# Side-chain edits in a minibinder against a bacterial PilZ domain protein

The starting design was a 63-residue minibinder that laid two helices across the strands and neighbouring loops of a bacterial PilZ domain-containing protein.

Target sequence: MISLRKSRYRGRVIVGPTHHLLRANRTKSHVGLGEKRRFRRFQAPQNAFALLRGPDGRLGQIIDISRGGLAFRYVGNGGQPKRSFQMDIFLANNGFRLEKVSFRTVSDFEVSKQGLANSVILRRRGVQFDELDQAHVSRLEYFIENYALGAVS

Starting binder: MKKYVIEPKDGFKEIDKEIKDYMQYLVDELNKAIEKNDKRDEKILKAIIETLAENFGYYLKEI

The predicted pose of the binder on its target:
């Protein structure tokens, strides 16, 4: 499949037909005063994962994703996340991969109260991407356009 | 006492070391839950591990 991967870029065309529309449309607010969310979120496919780089090393299944961030579900032991500042976003059993996406955590909370579990805690982490370079933006928008499911909320 | 390991399905399967390490971490937690006779954690971890393993071409094996 090496030749297919070269041809998939069509000469490294970064700007897709929807790239400009996503940026323009997502900057407008339709949420009351004090707009905080810049980008619409979309449900991720079941085979979408985030791999945190660094000492934490956790793998999470992506729940939703936007141009500005994502949320993922993972198993934790109740400890605080270590400083992880980059993640890889990818589809299992698919060649799509977006590596070294810089981020900061904006939420991390327990999502399961099942039996007030003794040792296993299912957690949800929301992250906000740092400034993305154009290559990252283009691949992220490609992912959302081609693999993400319906809009959430 | 039952114990679990994770193995690649038929044939060689190369995945990121970090992904394999995370699945191994979960398998270790599953085996701890079994040792503690924690049936709820065992059920939850087994389901999670089976889902991850299927996505990455592995399976959970009882030994």
């Amino acid at each position: 499949m090496i030749s297919l991967r070269k041809s998939r870029y069509r000469g490294r065309v970064i700007v897709g037909p929807t790239h400009h529309l996503l940026r323009a449309n997502r900057t407008k607010s339709h949420v009351g005063l004090g707009e905080k969310r810049r980008f619409r979120r979309f449900q991720a496919p079941q085979n979408a994962f985030a791999l945190l780089r660094g000492p934490d090393g956790r793998l999470g299944q992506i729940i939703d994703i936007s141009r500005g961030g994502l949320a993922f579900r993972y198993v934790g032991n109740g400890g605080q996340p270590k400083r992880s500042f980059q993640m890889d976003i990818f589809l299992a059993n698919n060649g799509f991969r977006l590596e070294k996406v810089s981020f900061r955590t904006v939420s991390d909370f327990e999502v399961s109260k099942q039996g007030l579990a003794n040792s296993v805690i299912l957690r949800r982490r929301g992250v906000q991407f740092d400034e993305l370079d154009q290559a990252h933006v283009s691949r992220l928008e490609y992912f959302i356009e081609n693999y993400a499911l319906g809009a959430v909320s | 006492m039952k114990k679990y390991v994770i193995e690649p399905k038929d044939g060689f399967k190369e995945i990121d070391k970090e992904i394999k390490d995370y699945m191994q971490y979960l398998v270790d937690e599953l085996n701890k839950a079994i040792e503690k006779n924690d049936k709820r954690d065992e059920k939850i971890l087994k389901a999670i591990i089976e889902t991850l393993a299927e996505n990455f071409g592995y399976y959970l094996k009882e030994i």

Binder Ile19, Tyr22, Leu52 and Phe56 covered a hydrophobic patch formed by target Phe49, Leu59 and Phe90. Binder Leu26, Leu45 and Ile48 extended the interface over target Val75 and Val120, while binder Asp16 formed a salt bridge with target Arg97.

All structures and outcomes here come from computed predictions, and no affinity was measured. Each mutant was compared with the parent, the best design up to that point.

## 1. L26F, D41E, N55H and F56W

In the first helix, Leu26 touched target Val75. In the second, Asp41 hydrogen-bonded to target Ser119, Asn55 contacted target Phe49 and Asn93, and Phe56 sat against the hydrophobic patch. Together, the edits were predicted to diminish binding. The mutant could not be placed reliably on the target. Four larger side chains may have crowded the interface, but their effects could not be separated.

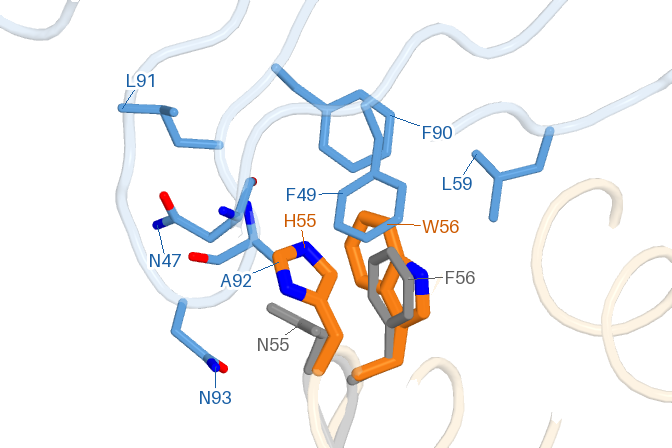
N55H and F56W, overlaid on the parent's pose near target Phe49, Phe90 and Asn93, with old side chains gray, new ones orange and target residues blue. Here and below, any dashes link polar atoms that lie close in one sampled model; some don't hold up in repeat predictions, and the text doesn't count them.

## 2. I19R and Y25H

Both edits lay in the first helix, where Ile19 rested on target Leu59 and Phe90, and Tyr25 grazed target Asn77. Predicted affinity decreased sharply, and no dependable pose emerged. A charge on the hydrophobic patch was a plausible cause, although Y25H may have contributed.

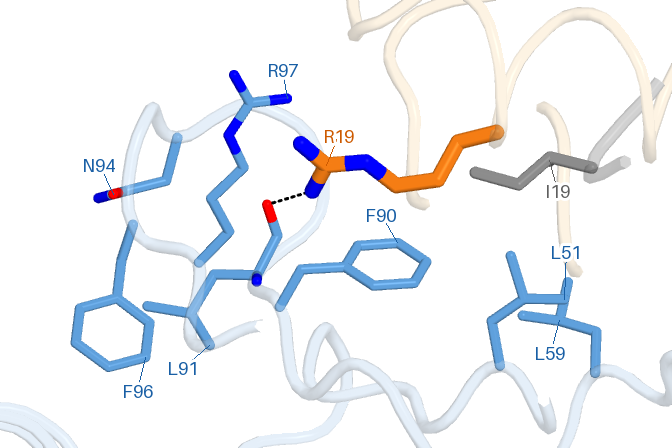
I19R with target Leu51, Leu59, Phe90 and Arg97.

## 3. Y22R

Tyr22 lay against target Leu59 and hydrogen-bonded to the backbone of target Val75. The mutant was a poorer predicted binder, with an uncertain pose. Arginine removed the ring and brought positive charge near target Arg58, which may have repelled it.

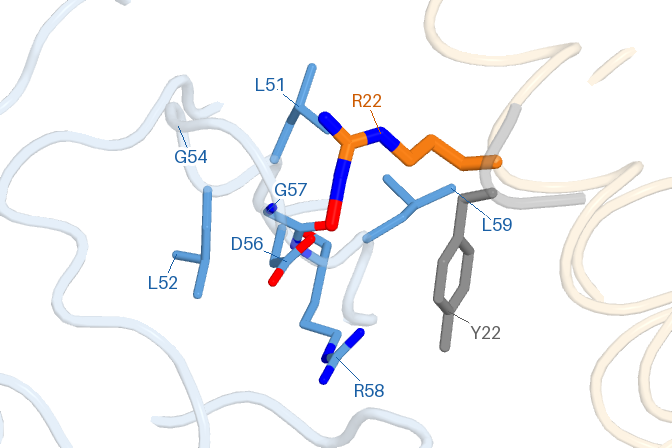
Y22R with target Gly57, Arg58 and Leu59.

## 4. L52Y

Leu52, in the second helix, contacted target Phe49. The edit was predicted to boost binding, and this mutant became the parent. Tyr52 kept that contact, reached target Leu59 and hydrogen-bonded to its backbone. The longer side chain probably helped by covering more hydrophobic surface while offering a hydroxyl to the strand.

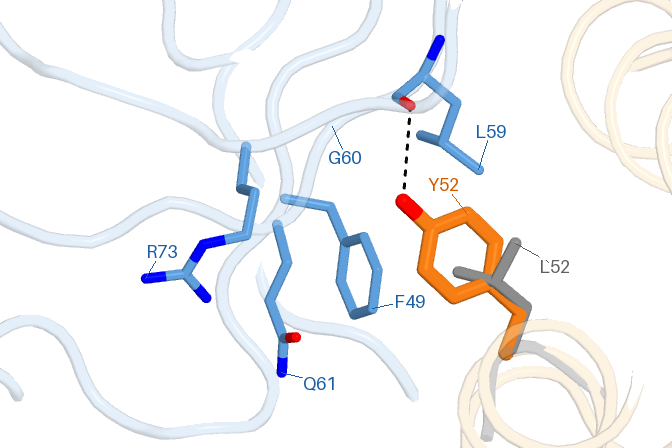
L52Y with target Phe49, Leu59 and Gly60.

## 5. I48L

One turn earlier in that helix, Ile48 leaned on target Val75. Predicted affinity decreased, so isoleucine stayed. Leu48 touched the same valine, leaving the loss unexplained by contacts. A side chain branched close to the backbone may fit this site better.

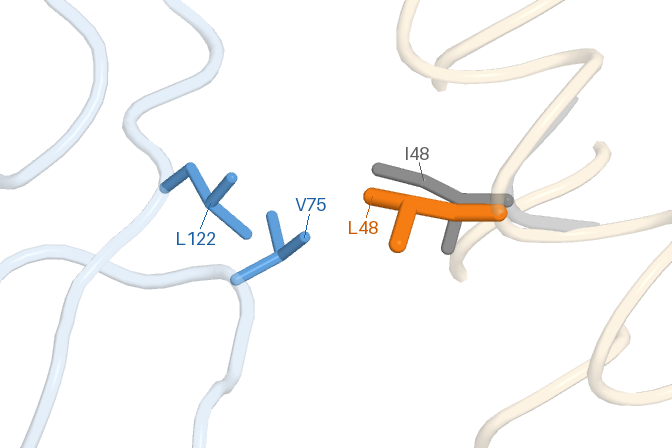
I48L with target Val75 and Leu122.

## 6. D16N

In the parent, the loop residue Asp16 formed salt bridges with target Arg53 and Arg97, while also lying near the like charge of target Asp88. The mutant was a much poorer predicted binder. Asn16 only brushed target Leu51, and binder Ile19 lost its contact with that leucine. Since asparagine is similar in size but neutral, the result suggested that attraction to the arginines outweighed any repulsion from the target's aspartate.

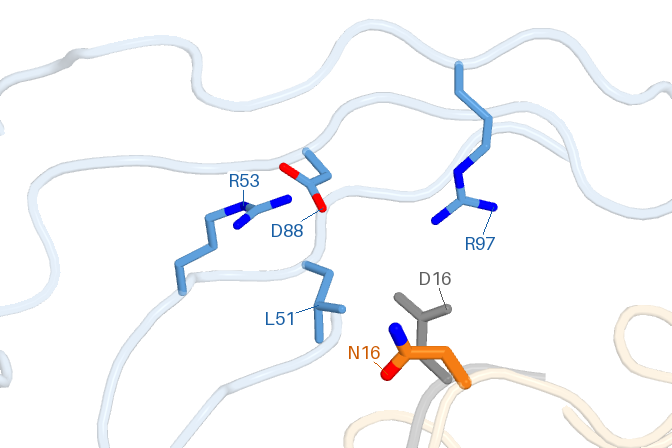
D16N with target Leu51, Arg53, Asp88 and Arg97.

## 7. I19Y and E29W

Along the first helix, Ile19 contacted target Leu51, Leu59 and Phe90, whereas Glu29 scarcely reached target Ser119 and Val120. The pair was predicted to diminish binding greatly, and the model gave no trustworthy placement. Either bulky ring could have prevented the helix from seating.

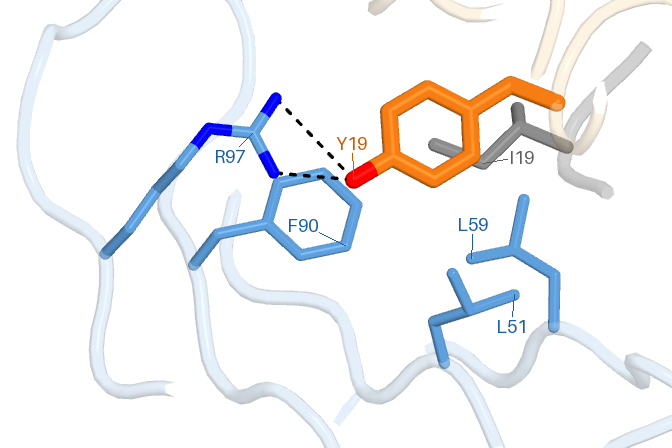
I19Y with target Leu51, Leu59 and Phe90.

## 8. F56W

This edit, previously part of mutant 1, was now made alone. Phe56 nestled among target Phe49, Leu59, Phe90 and Ala92. A large decrease in predicted affinity followed, and the complex could no longer be modelled with confidence. The site apparently accommodated a phenyl ring but not the broader indole.

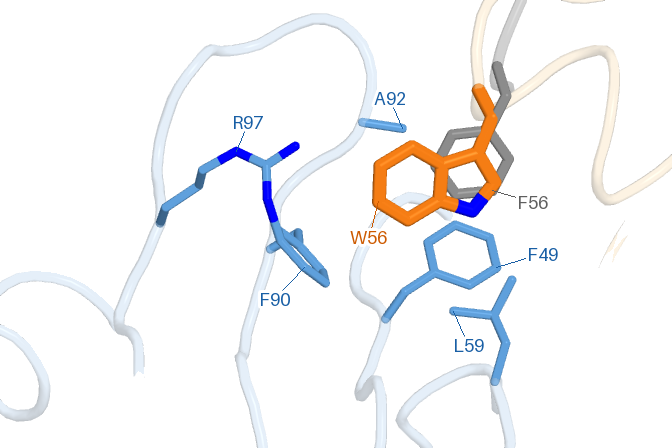
F56W with target Phe49, Leu59, Phe90 and Ala92.

## 9. Y22E and D41S

In the parent, Tyr22 touched target Arg58 and Leu59 and bonded to the backbone of target Val75, while Asp41 rested on target Val120. Predicted affinity increased markedly, and both edits were carried forward.

Glu22 stayed against Arg58 and Leu59, exchanging the hydrogen bond for a salt bridge with Arg58. Ser41 only skimmed target Ser119 and Val120. Binder Tyr25 also settled against Arg58, while binder Ile19 lost contact with target Leu51 and Leu59. Charge pairing was a likely explanation, consistent with the opposite result for Y22R, but the contribution of D41S was not isolated.

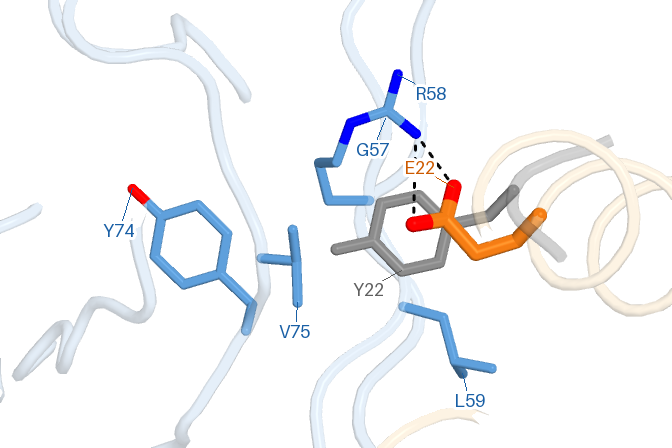
Y22E with target Arg58, Leu59 and Val75.

## 10. N37G

Asn37, in the loop between the helices, had no persistent target contact. Predicted affinity was essentially unchanged, and the parent was retained. Gly37 likewise stayed clear of the target, which probably explained the tolerance.

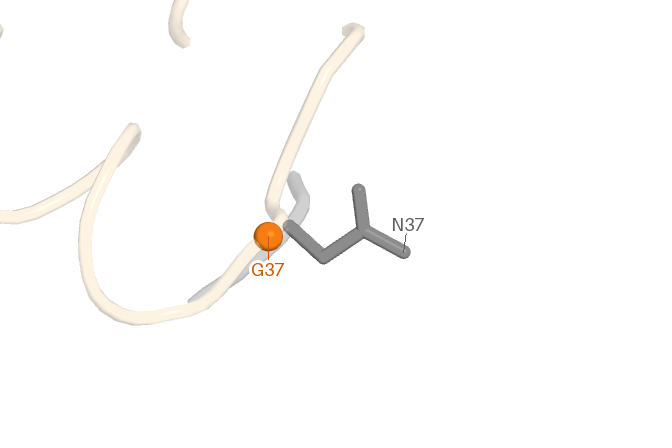
N37G, with no target residue close enough to draw.

## 11. L26R and L45I

These leucines, one on each helix, contacted target Val75 and Val120, respectively. The double mutant was a far poorer predicted binder and lacked a reliable pose. Arginine may have been ill suited to the nonpolar surface of Val75, though isoleucine could also have disturbed the fit or the helix.

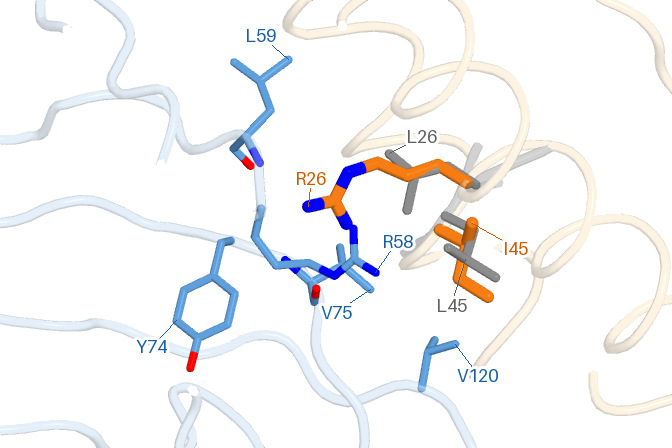
L26R and L45I, overlaid on the parent's pose near target Arg58, Val75 and Val120.

## 12. D16Y and I19W

Asp16 paired with target Arg97, and Ile19 touched target Phe90. These edits were predicted to diminish binding severely. Tyr16 made no lasting contact, whereas Trp19 spread over target Leu51, Leu59 and Phe90. Binder Glu18 left Leu51 and paired with Arg97, and binder Leu45 reached target Val75, but the salt bridge from binder Glu22 to target Arg58 disappeared. Losing the original charge pairs probably outweighed the added packing, in keeping with D16N, although neither edit was tested alone.

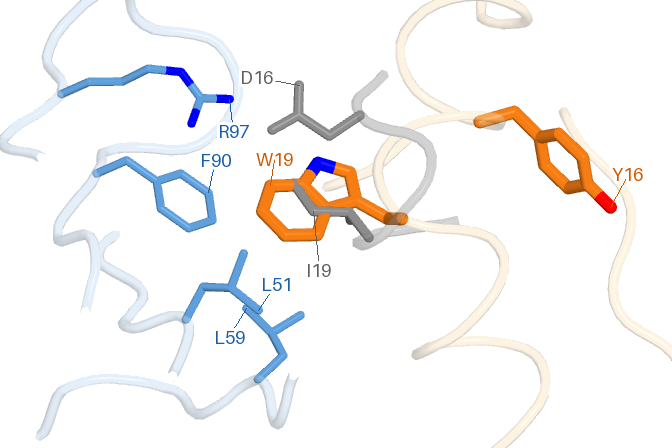
I19W and D16Y with target Leu51, Leu59, Phe90 and Arg97.

## 13. E18A, I19V, I48T and I49L

In the first helix, Glu18 touched target Leu51 and Ile19 touched target Phe90. In the second, Ile48 contacted target Val75 and Leu122, while Ile49 had no consistent target partner. The mutant was a better predicted binder and became the parent.

Ala18 kept Leu51, and Val19 reached target Leu59 as well as Phe90. Thr48 retained only Val75, Leu49 remained off the interface, and binder Asn55 lost a contact with target Ala92. Smaller side chains may have let the helices seat better, with threonine preserving the branching of isoleucine, but no single edit could be credited.

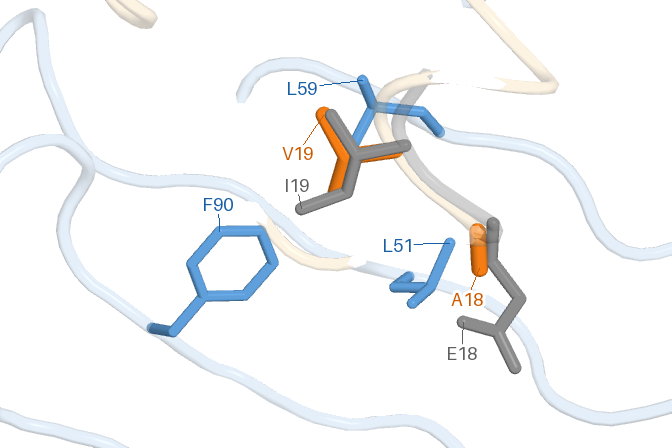
I19V and E18A with target Leu51, Leu59 and Phe90.

## 14. K39E

Lys39, early in the second helix, did not steadily engage the target. Reversing its charge left predicted affinity about level, and the edit was not adopted. Glu39 found no partner either, presumably being too distant for its charge to matter.

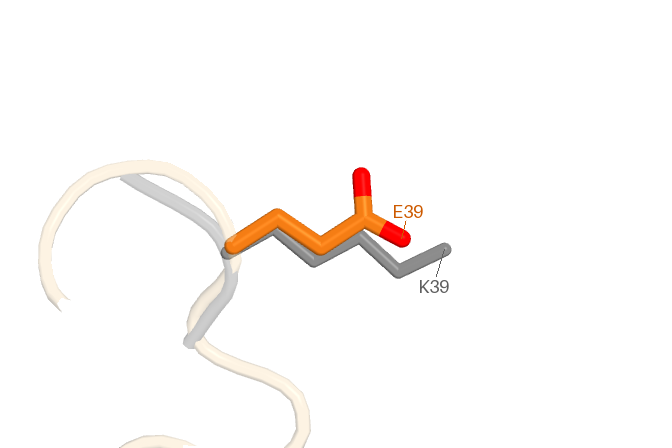
K39E, with no target residue within drawing range.

## 15. A47G and I63V

Neither Ala47, in the second helix, nor Ile63, in the terminal strand, maintained a target contact. The mutant was a comparable predicted binder, so the parent stood. Both smaller residues remained off the interface, where trimming them seemed to cost little.

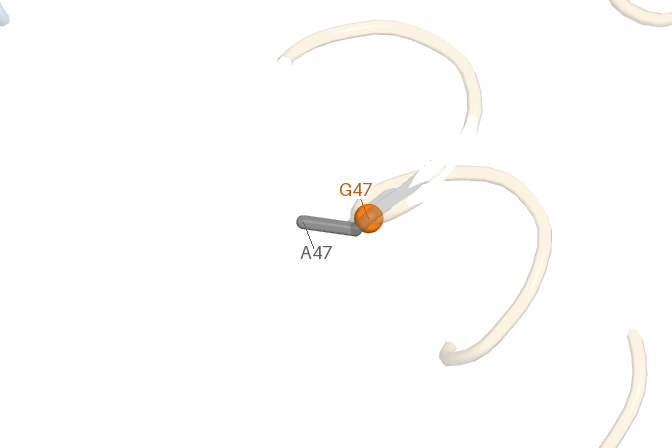
A47G, with no target residue near enough to show.

## 16. D28S

Asp28, in the first helix, made no sustained contact with the target. The edit was predicted to leave binding much the same and was not kept. Ser28 was equally uninvolved, suggesting that the interface did not depend on this charge.

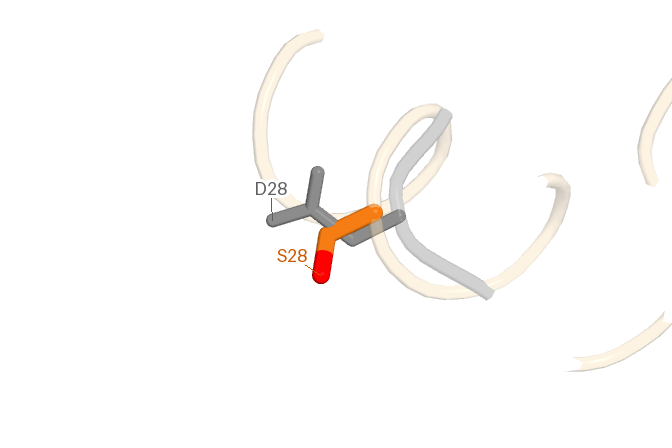
D28S, with no target residue close enough to include.

## Final design and target preferences

The best design was mutant 13, which carried E18A, I19V, Y22E, D41S, I48T, I49L and L52Y. It was a far better predicted binder than the starting design, with a confidently modelled interface.

Final binder: MKKYVIEPKDGFKEIDKAVKDEMQYLVDELNKAIEKNDKRSEKILKATLETYAENFGYYLKEI

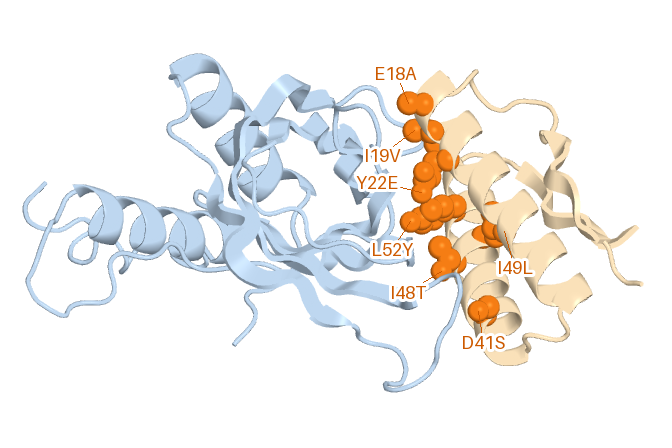
The final complex, with the target pale blue, the binder pale orange and side chains that differ from the start shown as orange spheres.

The predictions favored a closely fitted hydrophobic centre flanked by acidic residues. Over target Phe49, Leu59 and Phe90, the binder did best with phenylalanine at 56, tyrosine at 52 to add a backbone hydrogen bond, and a compact aliphatic residue at 19. Beside this patch, they favored binder Asp16 facing target Arg97 and binder Glu22 facing target Arg58. Target Val75 and Val120 were covered by binder Leu26, Leu45 and a beta-branched residue at 48, while edits at 28, 37, 39, 47 and 63 made little difference.

The clearest changes to avoid, according to the predictions, were neutralizing Asp16 and placing arginine at 22, leucine at 48 or tryptophan at 56. Arginine or aromatic residues at 19 and 26 also fared poorly, though only in combination with other edits.